An isoleucine on a helix of the target, a Eubacteriales alpha-D-phosphohexomutase C-terminal domain-containing protein, gives this site its character. It offers a nonpolar surface amid acidic and polar side chains, with a strand and a loop nearby. The binder is a nanobody of 126 residues. All structures and outcomes here come from computation, not from experiment.

Target sequence: MTEVILEKKQPLSKLAEPVHIYPQVLENIRVKDKRAAREDADAQNAICQVEQKLGKEGRILVRESGTEPVMRVMVETVDPAICREYVDQVISIIIAKGHPEVL

Starting nanobody: QVQLQESGGGLVAAGGSLRLSCAASGNISSIFLMGWYRQAPGKERELVASIFIRGFAHYADSVKGRFTISRDNAKNTVYLAMASLKPEDTAVYYCAAVMLARDYDYPGYYYYYAYWGQGTQVTVSS

In silico complex, binder last:
Amino acid sequence: MTEVILEKKQPLSKLAEPVHIYPQVLENIRVKDKRAAREDADAQNAICQVEQKLGKEGRILVRESGTEPVMRVMVETVDPAICREYVDQVISIIIAKGHPEVL
Amino acid sequence: QVQLQESGGGLVAAGGSLRLSCAASGNISSIFLMGWYRQAPGKERELVASIFIRGFAHYADSVKGRFTISRDNAKNTVYLAMASLKPEDTAVYYCAAVMLARDYDYPGYYYYYAYWGQGTQVTVSS
Repeated sequence: MTEVILEKKQPLSKLAEPVHIYPQVLENIRVKDKRAAREDADAQNAICQVEQKLGKEGRILVRESGTEPVMRVMVETVDPAICREYVDQVISIIIAKGHPEVL
Repeated sequence: QVQLQESGGGLVAAGGSLRLSCAASGNISSIFLMGWYRQAPGKERELVASIFIRGFAHYADSVKGRFTISRDNAKNTVYLAMASLKPEDTAVYYCAAVMLARDYDYPGYYYYYAYWGQGTQVTVSS
């Protein structure tokens, strides 16, 4: 049995390789004008700063919905607290700039 | 209902300093962010500085390095320390509290809306 496992060339090492499921945080924000929110210079700068801080340790995705007046902000990285922190950093700027739909 | 009480405006010479205060009262549990905005005559209201409930601050480029926003959670009060004031900082300064509420019709979505103070005049003389 042991010889058969070893003879499979590293199938156990490949089968045992860790599969990492990174935590993520996603927020949806209703906005008055999706294009204005996406193109806001302060918001774009904040997204860029988060991308730089994440490096290859994670990602940020900011997408407008195709059919609803909604912006989606998602951060994925190794620590859920960091995900929340960076999502909140970006959405706070979008909000402070007056993009949310409801007053 | 949220009520905002601004204070600390006035007349100051260029290069001087002022500290604005904004105390929030009422149903404040849903405040997501507080901020300072300003409007000069003939201009649109613009963001000066904001502070998120978890303490992140953002500043307009025109005030970075000169203004500092801070928050006293025990008093539900936000401050704007303004240093190295310039004549172009002359404006009415408004405090805003941005609220967060759930959208019960669309789970996972939120409403963001603001309450505004009455404004306080800051005048910087050259």

Numbering is sequential along each chain and follows no antibody scheme. The isoleucine is target I95, met at the start by binder F32, V98 and Y112. The binder's CDR1 and CDR2 lie along the helix that bears it, while CDR3 also reaches the target's strand at N28 and R30. Each trial edits the current lead, which is initially the starting nanobody.

## Trial 1: R54S/D103W

With R54S/D103W, predicted binding is much weaker. Binder R54 in CDR2 only grazes target R84 and D88, whereas D103 in CDR3 forms a salt bridge with target R30. Tryptophan replaces that charge with bulk, but the variant has no reliable pose, and the effects of the two edits cannot be separated. Neither is kept.

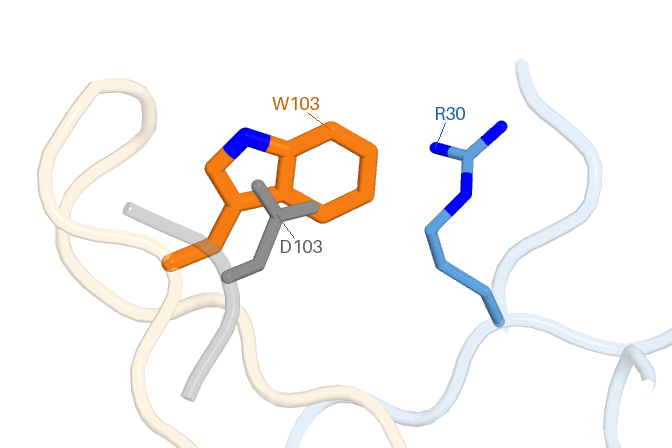
Binder edit D103W beside target R30, with the old side chain gray, the new one orange and the target blue. The close-ups each come from a single predicted structure, whose polar contacts are dashed; the text goes by what most predictions agree on, which may be fewer bonds.

## Trial 2: H58Y

H58Y is predicted to impair binding and is dropped. Binder H58 in CDR2 rests against target D42 and I93, one acidic and one nonpolar. A compact, polar ring may suit this mixed spot better than the longer tyrosine, although the model cannot place the variant with confidence.

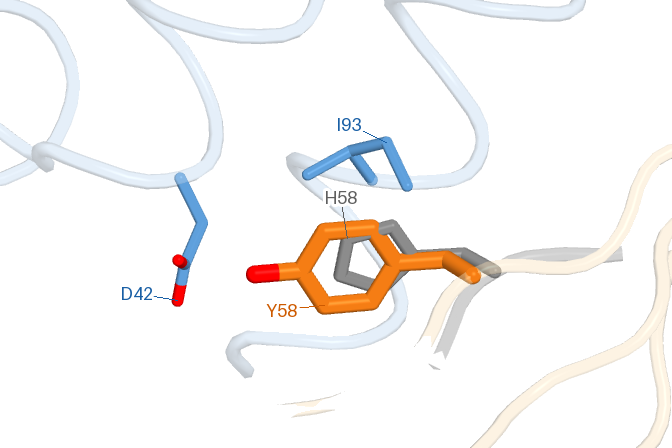
Binder edit H58Y with target D42 and I93.

## Trial 3: G108T

G108T is predicted to be tolerated, without a gain. The glycine, in binder CDR3, has no consistent partner, while threonine brings a backbone hydrogen bond to target N28. Binder Y110 also settles against target E27, but binder L33 loses target A96. These changes may offset each other, and the current lead stands.

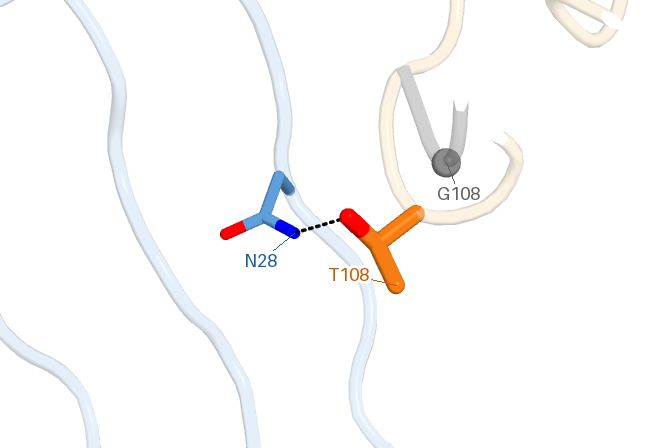
Binder edit G108T next to target N28.

## Trial 4: D103S/Y113N

D103S/Y113N leaves predicted binding about the same and is not adopted. These CDR3 edits give up the salt bridge to target R30 and a faint contact with target V102. Elsewhere, binder L100 meets target I95, and binder R102 pairs with target E27 while nearing the like charge of target R84. The original salt bridge appears replaceable.

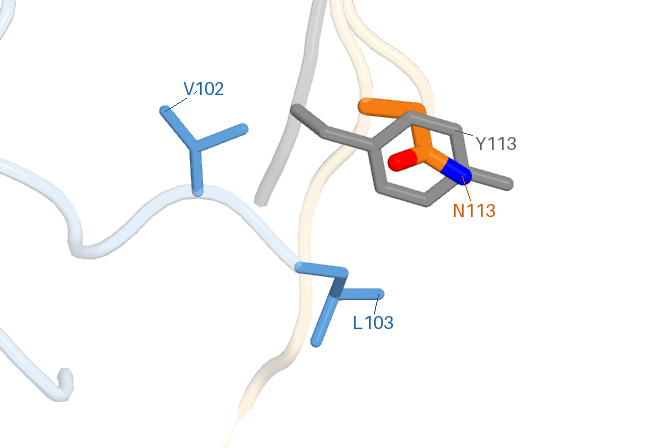
Binder edit Y113N with target V102 and L103.

## Trial 5: S50D/Y110F

S50D/Y110F is expected to hurt badly, so it is set aside. Binder S50 in CDR2 brushes target A96, and Y110 in CDR3 brushes target E27. The variant has no dependable pose. A carboxylate beside alanine could be costly to strip of water, but the loss of the tyrosine hydroxyl may also matter.

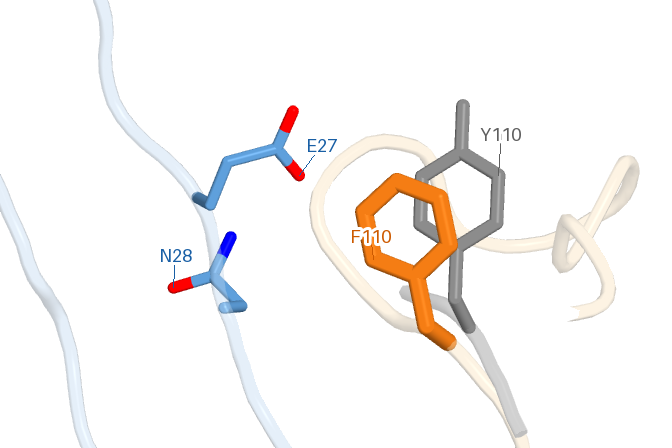
Binder edit Y110F, laid onto the earlier design's pose, with target E27 and N28.

## Trial 6: F32N

F32N makes the nanobody far less likely to bind, by the model, and is discarded. Binder F32 in CDR1 lies against target I91 and I95, and with asparagine no convincing complex emerges. A small amide is probably a poor cover for two isoleucines. Because the edit comes alone, it points to F32 as a hydrophobic anchor.

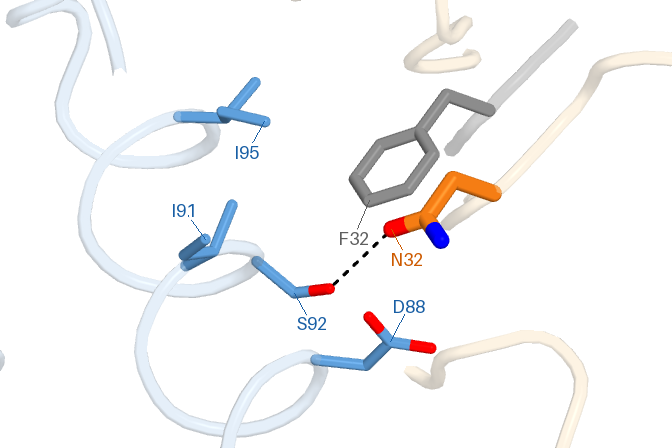
Binder edit F32N with target D88, I91, S92 and I95.

## Trial 7: V98Y

V98Y is expected to make little difference. Valine and tyrosine at this CDR3 position both contact target I95, and in the variant binder L33 touches that isoleucine too. There seems to be room for a ring but no reward for it, so the current lead keeps valine.

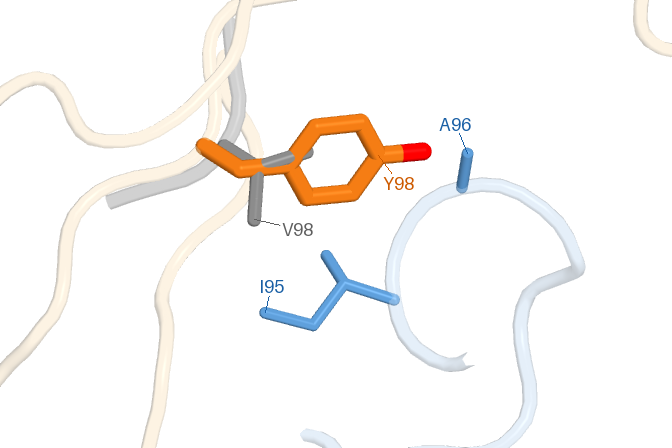
Binder edit V98Y beside target I95 and A96.

## Trial 8: F56H/Y112R

F56H/Y112R is predicted to be highly damaging and is not kept. Binder F56 in CDR2 leans on target E85, while Y112 in CDR3 covers target I95 and P100. Both edits add polarity, and arginine may be a poor substitute for a ring on a nonpolar surface. The variant's pose is uncertain, and either edit could be responsible.

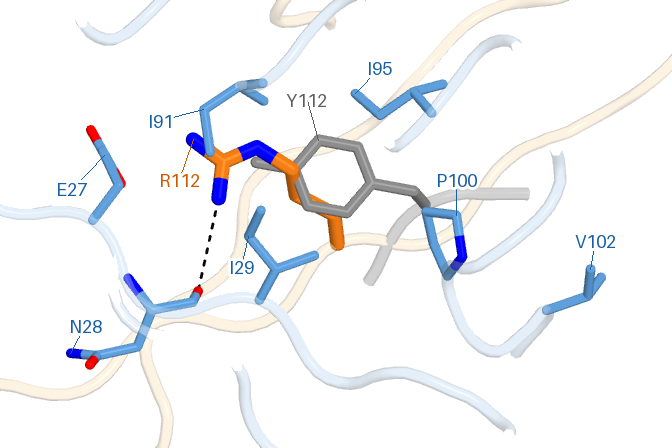
Binder edit Y112R among target residues including I29, I91, I95 and P100.

## Trial 9: H58I/Y112H

For H58I/Y112H, predicted binding is weaker, and the current lead is unchanged. Isoleucine removes the binder's polar ring from beside target D42 and I93, while histidine offers target I95 and P100 less surface than tyrosine. Either might loosen the fit, but there is no trustworthy pose in which to read the new contacts.

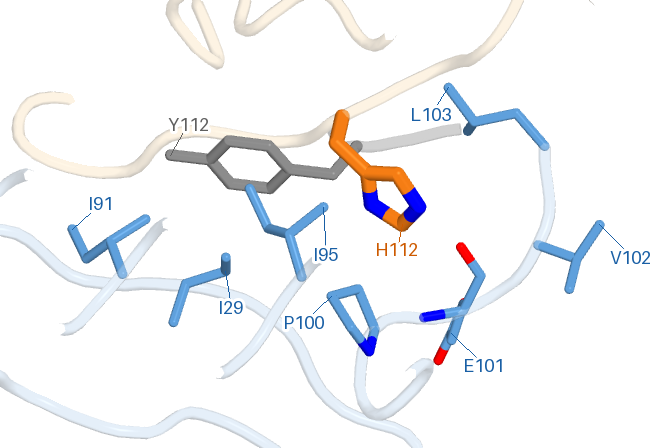
Binder edit Y112H with target residues including I29, I95 and P100.

## Trial 10: L33E/Y113G

L33E/Y113G is predicted to impair binding severely and is rejected. Binder L33 in CDR1 sits against target S92 and A96, while binder Y113 only skims target V102. The variant cannot be placed reliably. Glutamate may bury a charge against the helix, and glycine may make CDR3 more flexible; this trial does not distinguish the two.

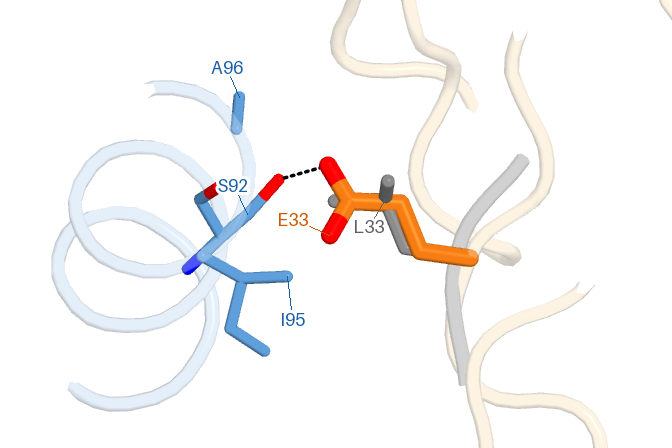
Binder edit L33E with target S92, I95 and A96.

## Trial 11: Y109L/Y110L

Y109L/Y110L is predicted to improve binding, and the variant becomes the current lead. In CDR3, L109 keeps the tyrosine's contacts with target N28, R30 and V70 and adds I29. Binder L110 turns a glancing touch on target E27 into packing and forms a hydrogen bond with target N28, backbone to backbone.

The smaller side chains may let the loop lie closer to the strand, though the credit belongs to the pair. Binder F32 also gains target D88, and binder R102 forms a salt bridge with target E27 while approaching target R84, a like charge.

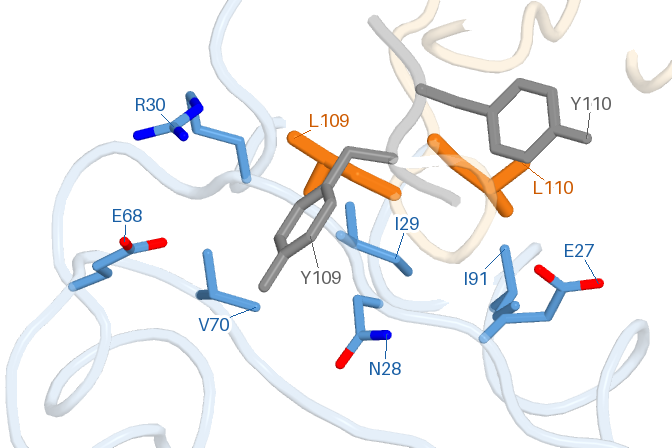
Binder edits Y109L/Y110L with target residues including E27, N28, I29, R30 and V70.

## Trial 12: I53Y/L109V

I53Y/L109V is expected to help, and both edits are carried forward. Binder I53 in CDR2 has no lasting contact, but tyrosine lies against target D88 and hydrogen-bonds to it. Binder V109 retains only light contact with target N28 and R30, while binder Y111 moves against that arginine. The new hold on the helix may outweigh the lost packing, although neither edit is tested alone.

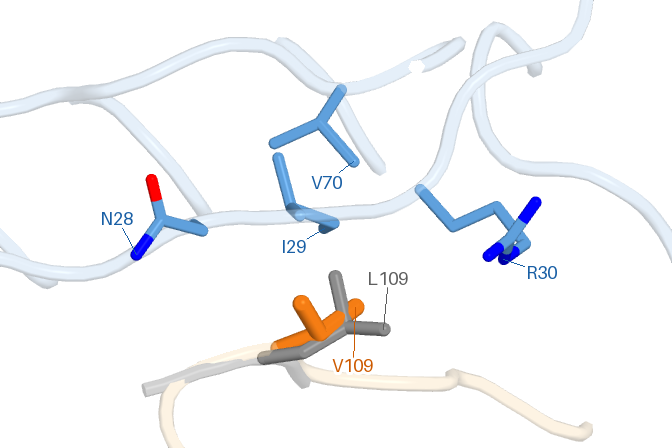
Binder edit L109V with target N28, I29, R30 and V70.

## Trial 13: S50N/L110F

The S50N/L110F variant is much less likely to bind, by the model, and is dropped. In the current lead, S50 lightly meets target A96, and L110 contacts target E27 and I29 while bonding to the backbone of N28. Either larger side chain could crowd its surroundings, but the variant's pose is unresolved. As in trial 5, the two positions change together, so the cause stays open.

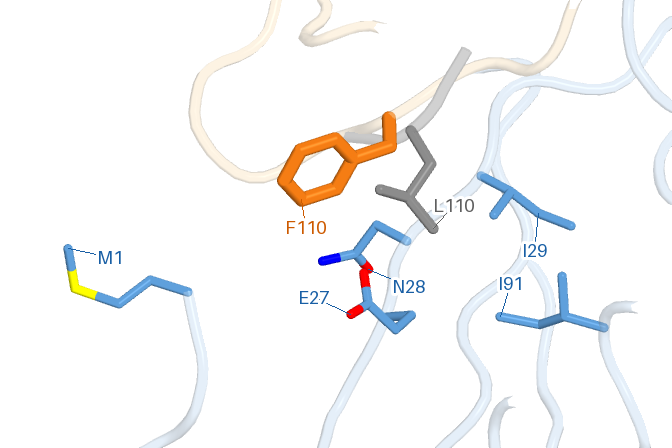
Binder edit L110F with target residues including E27, N28 and I29.

## Trial 14: Y53W/Y112R

Y53W/Y112R is expected to hurt and is not retained. Tryptophan loses the tyrosine's hydrogen bond to target D88 and hardly reaches that residue. Binder R112 keeps target P100 and gains backbone hydrogen bonds with target E101 and L103, but lets go of I95. Binder G108 also loses a backbone bond to target N28. The added bonds apparently fail to repay these losses.

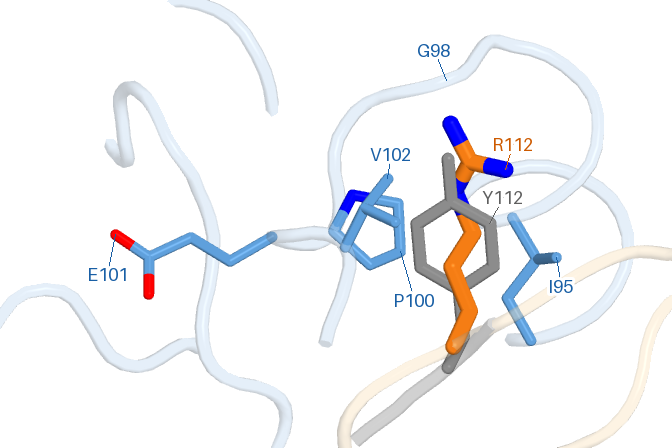
Binder edit Y112R with target I95, G98, P100, E101 and V102.

## Trial 15: F32Y/F56Q

With F32Y/F56Q, predicted binding is far weaker, so both phenylalanines stay. In the current lead, F32 contacts target D88, I91, S92 and I95, and F56 lies on target Q89 and I93. An added hydroxyl may fit poorly in the first spot, and glutamine removes a ring from the second. No reliable pose shows which matters more.

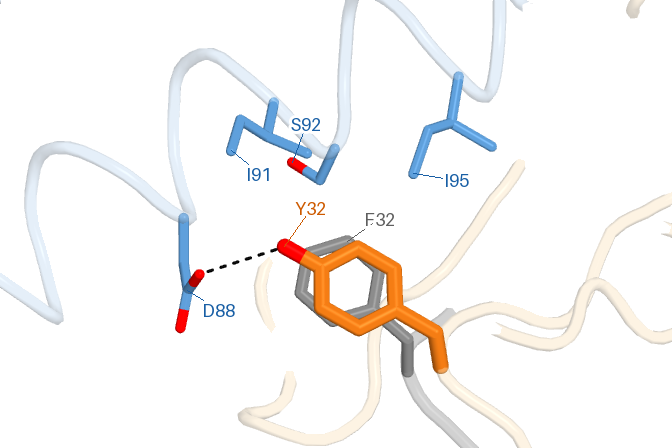
Binder edit F32Y among target D88, I91, S92 and I95.

## Trial 16: L33R/F52N

L33R/F52N is predicted to be very damaging, and the pair is discarded. Binder L33 touches target S92, and F52 in CDR2 spans target D88, Q89 and S92. The edits put a long cation and a small amide in place of two nonpolar groups facing the helix. The model finds no secure placement, and this trial alone cannot assign the cause.

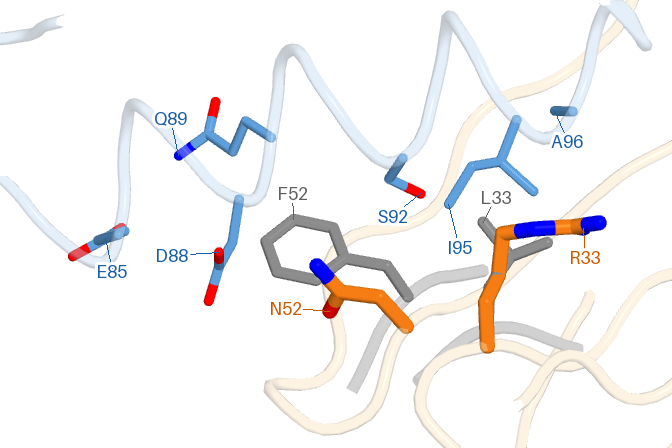
Binder edits L33R/F52N with target residues including D88, Q89, S92 and A96.

## Trial 17: F32L/S50Y

F32L/S50Y is expected to hurt greatly, and the current lead stands. Leucine preserves the nonpolar character of binder F32 but lacks its flat face against target I91 and I95. Tyrosine adds considerable bulk where binder S50 just reaches target A96. Lost packing and crowding are both plausible, with the variant's pose too uncertain to decide.

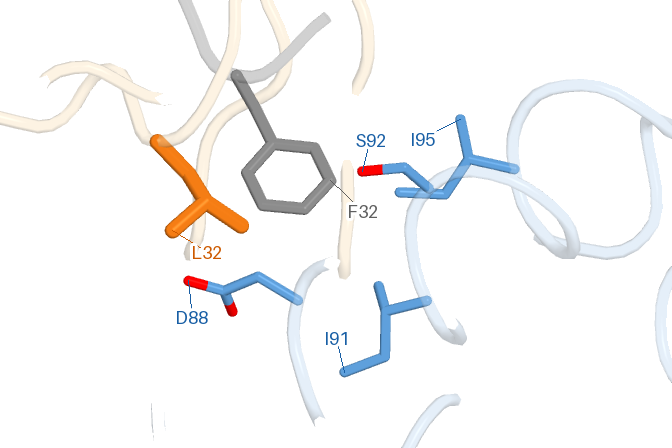
Binder edit F32L with target D88, I91, S92 and I95.

## Trial 18: H58K

H58K is predicted to impair binding sharply and is rejected. Lysine retains the histidine's contacts with target D42 and I93 and even adds a salt bridge to D42, while binder Y53 loses its packing against target D88. These contacts do not readily explain so large a loss. Together with H58Y, the result suggests that histidine's size and shape suit this position.

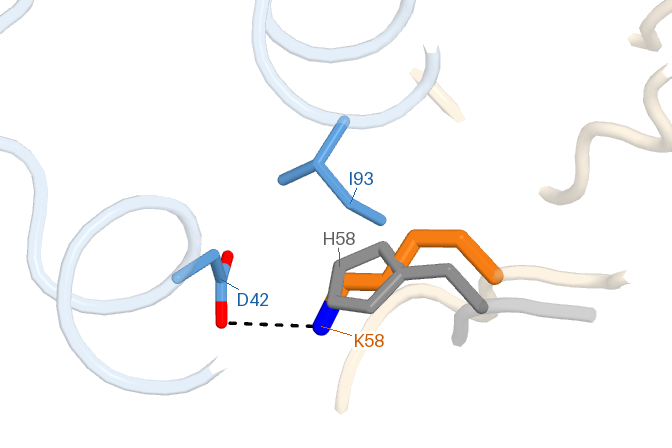
Binder edit H58K beside target D42 and I93.

## Trial 19: F52N

With F52N alone, predicted binding is much stronger, and the edit joins the current lead. The ring's contacts with target D88, Q89 and S92 give way to a hydrogen bond from asparagine to S92. Binder R54 gains contact with target E85, while binder G108 loses its backbone bond to target N28.

A small amide plausibly matches this polar stretch of helix better than a phenyl ring. Since trial 16 differs from this variant only by L33R, the arginine accounts for the predicted loss there.

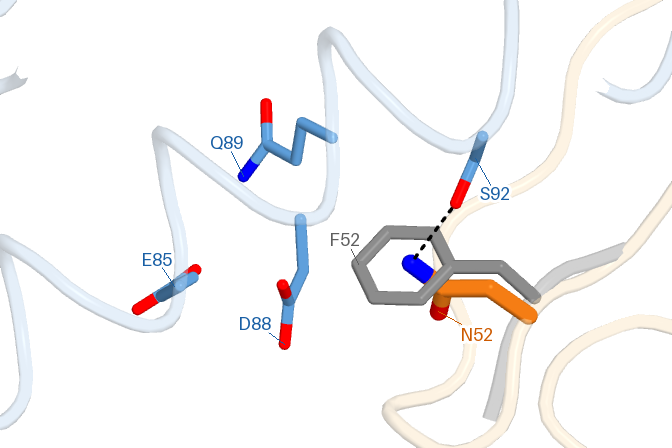
Binder edit F52N with target E85, D88, Q89 and S92.

## The resulting design

The best design overall carries F52N/I53Y/Y109V/Y110L. Its modelled interface is confident, and its predicted binding is much stronger than that of the starting nanobody.

Final sequence: QVQLQESGGGLVAAGGSLRLSCAASGNISSIFLMGWYRQAPGKERELVASINYRGFAHYADSVKGRFTISRDNAKNTVYLAMASLKPEDTAVYYCAAVMLARDYDYPGVLYYYAYWGQGTQVTVSS

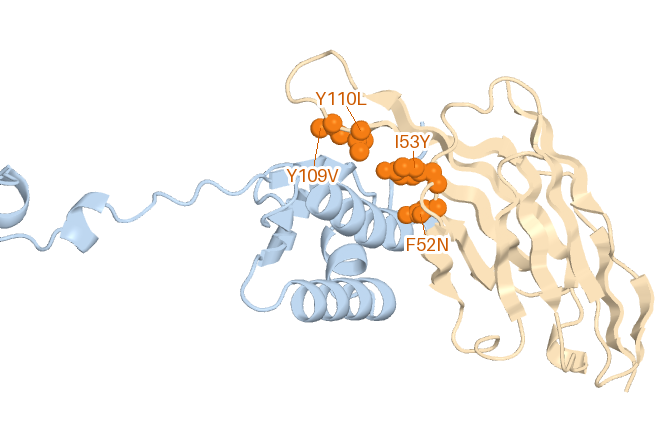
The whole final complex, with the target pale blue, the binder pale orange and the side chains that differ from the start as orange spheres.

## What the target wants

The predictions favor nonpolar cover for the patch around target I91, I95 and A96. Binder F32 is the best-supported anchor, accompanied by L33, V98 and Y112, the last also reaching target I29 and P100. From the binder's framework, L47 touches target A96 and Y37 hydrogen-bonds to its backbone, though neither is varied.

On the polar part of the helix, they favor neutral hydrogen-bonding side chains: binder N52 for target S92 and, on less direct evidence, binder Y53 for target D88. Binder F56 and H58 keep rings against target I93. Along the strand, the favored design has aliphatic residues at binder positions 109 and 110, with a backbone bond to target N28.

The clearest things to avoid in the binder are a small polar residue at 32, arginine at 33, and tyrosine or lysine at 58. Replacing S50, F56 or Y112, or placing phenylalanine at 110, also looks unfavorable, but only on the evidence of paired edits. Salt bridges are a poor guide here, since one can be lost without predicted harm and another gained in a much poorer design. The predictions instead favor close nonpolar packing on the isoleucines, with well-placed hydrogen bonds alongside.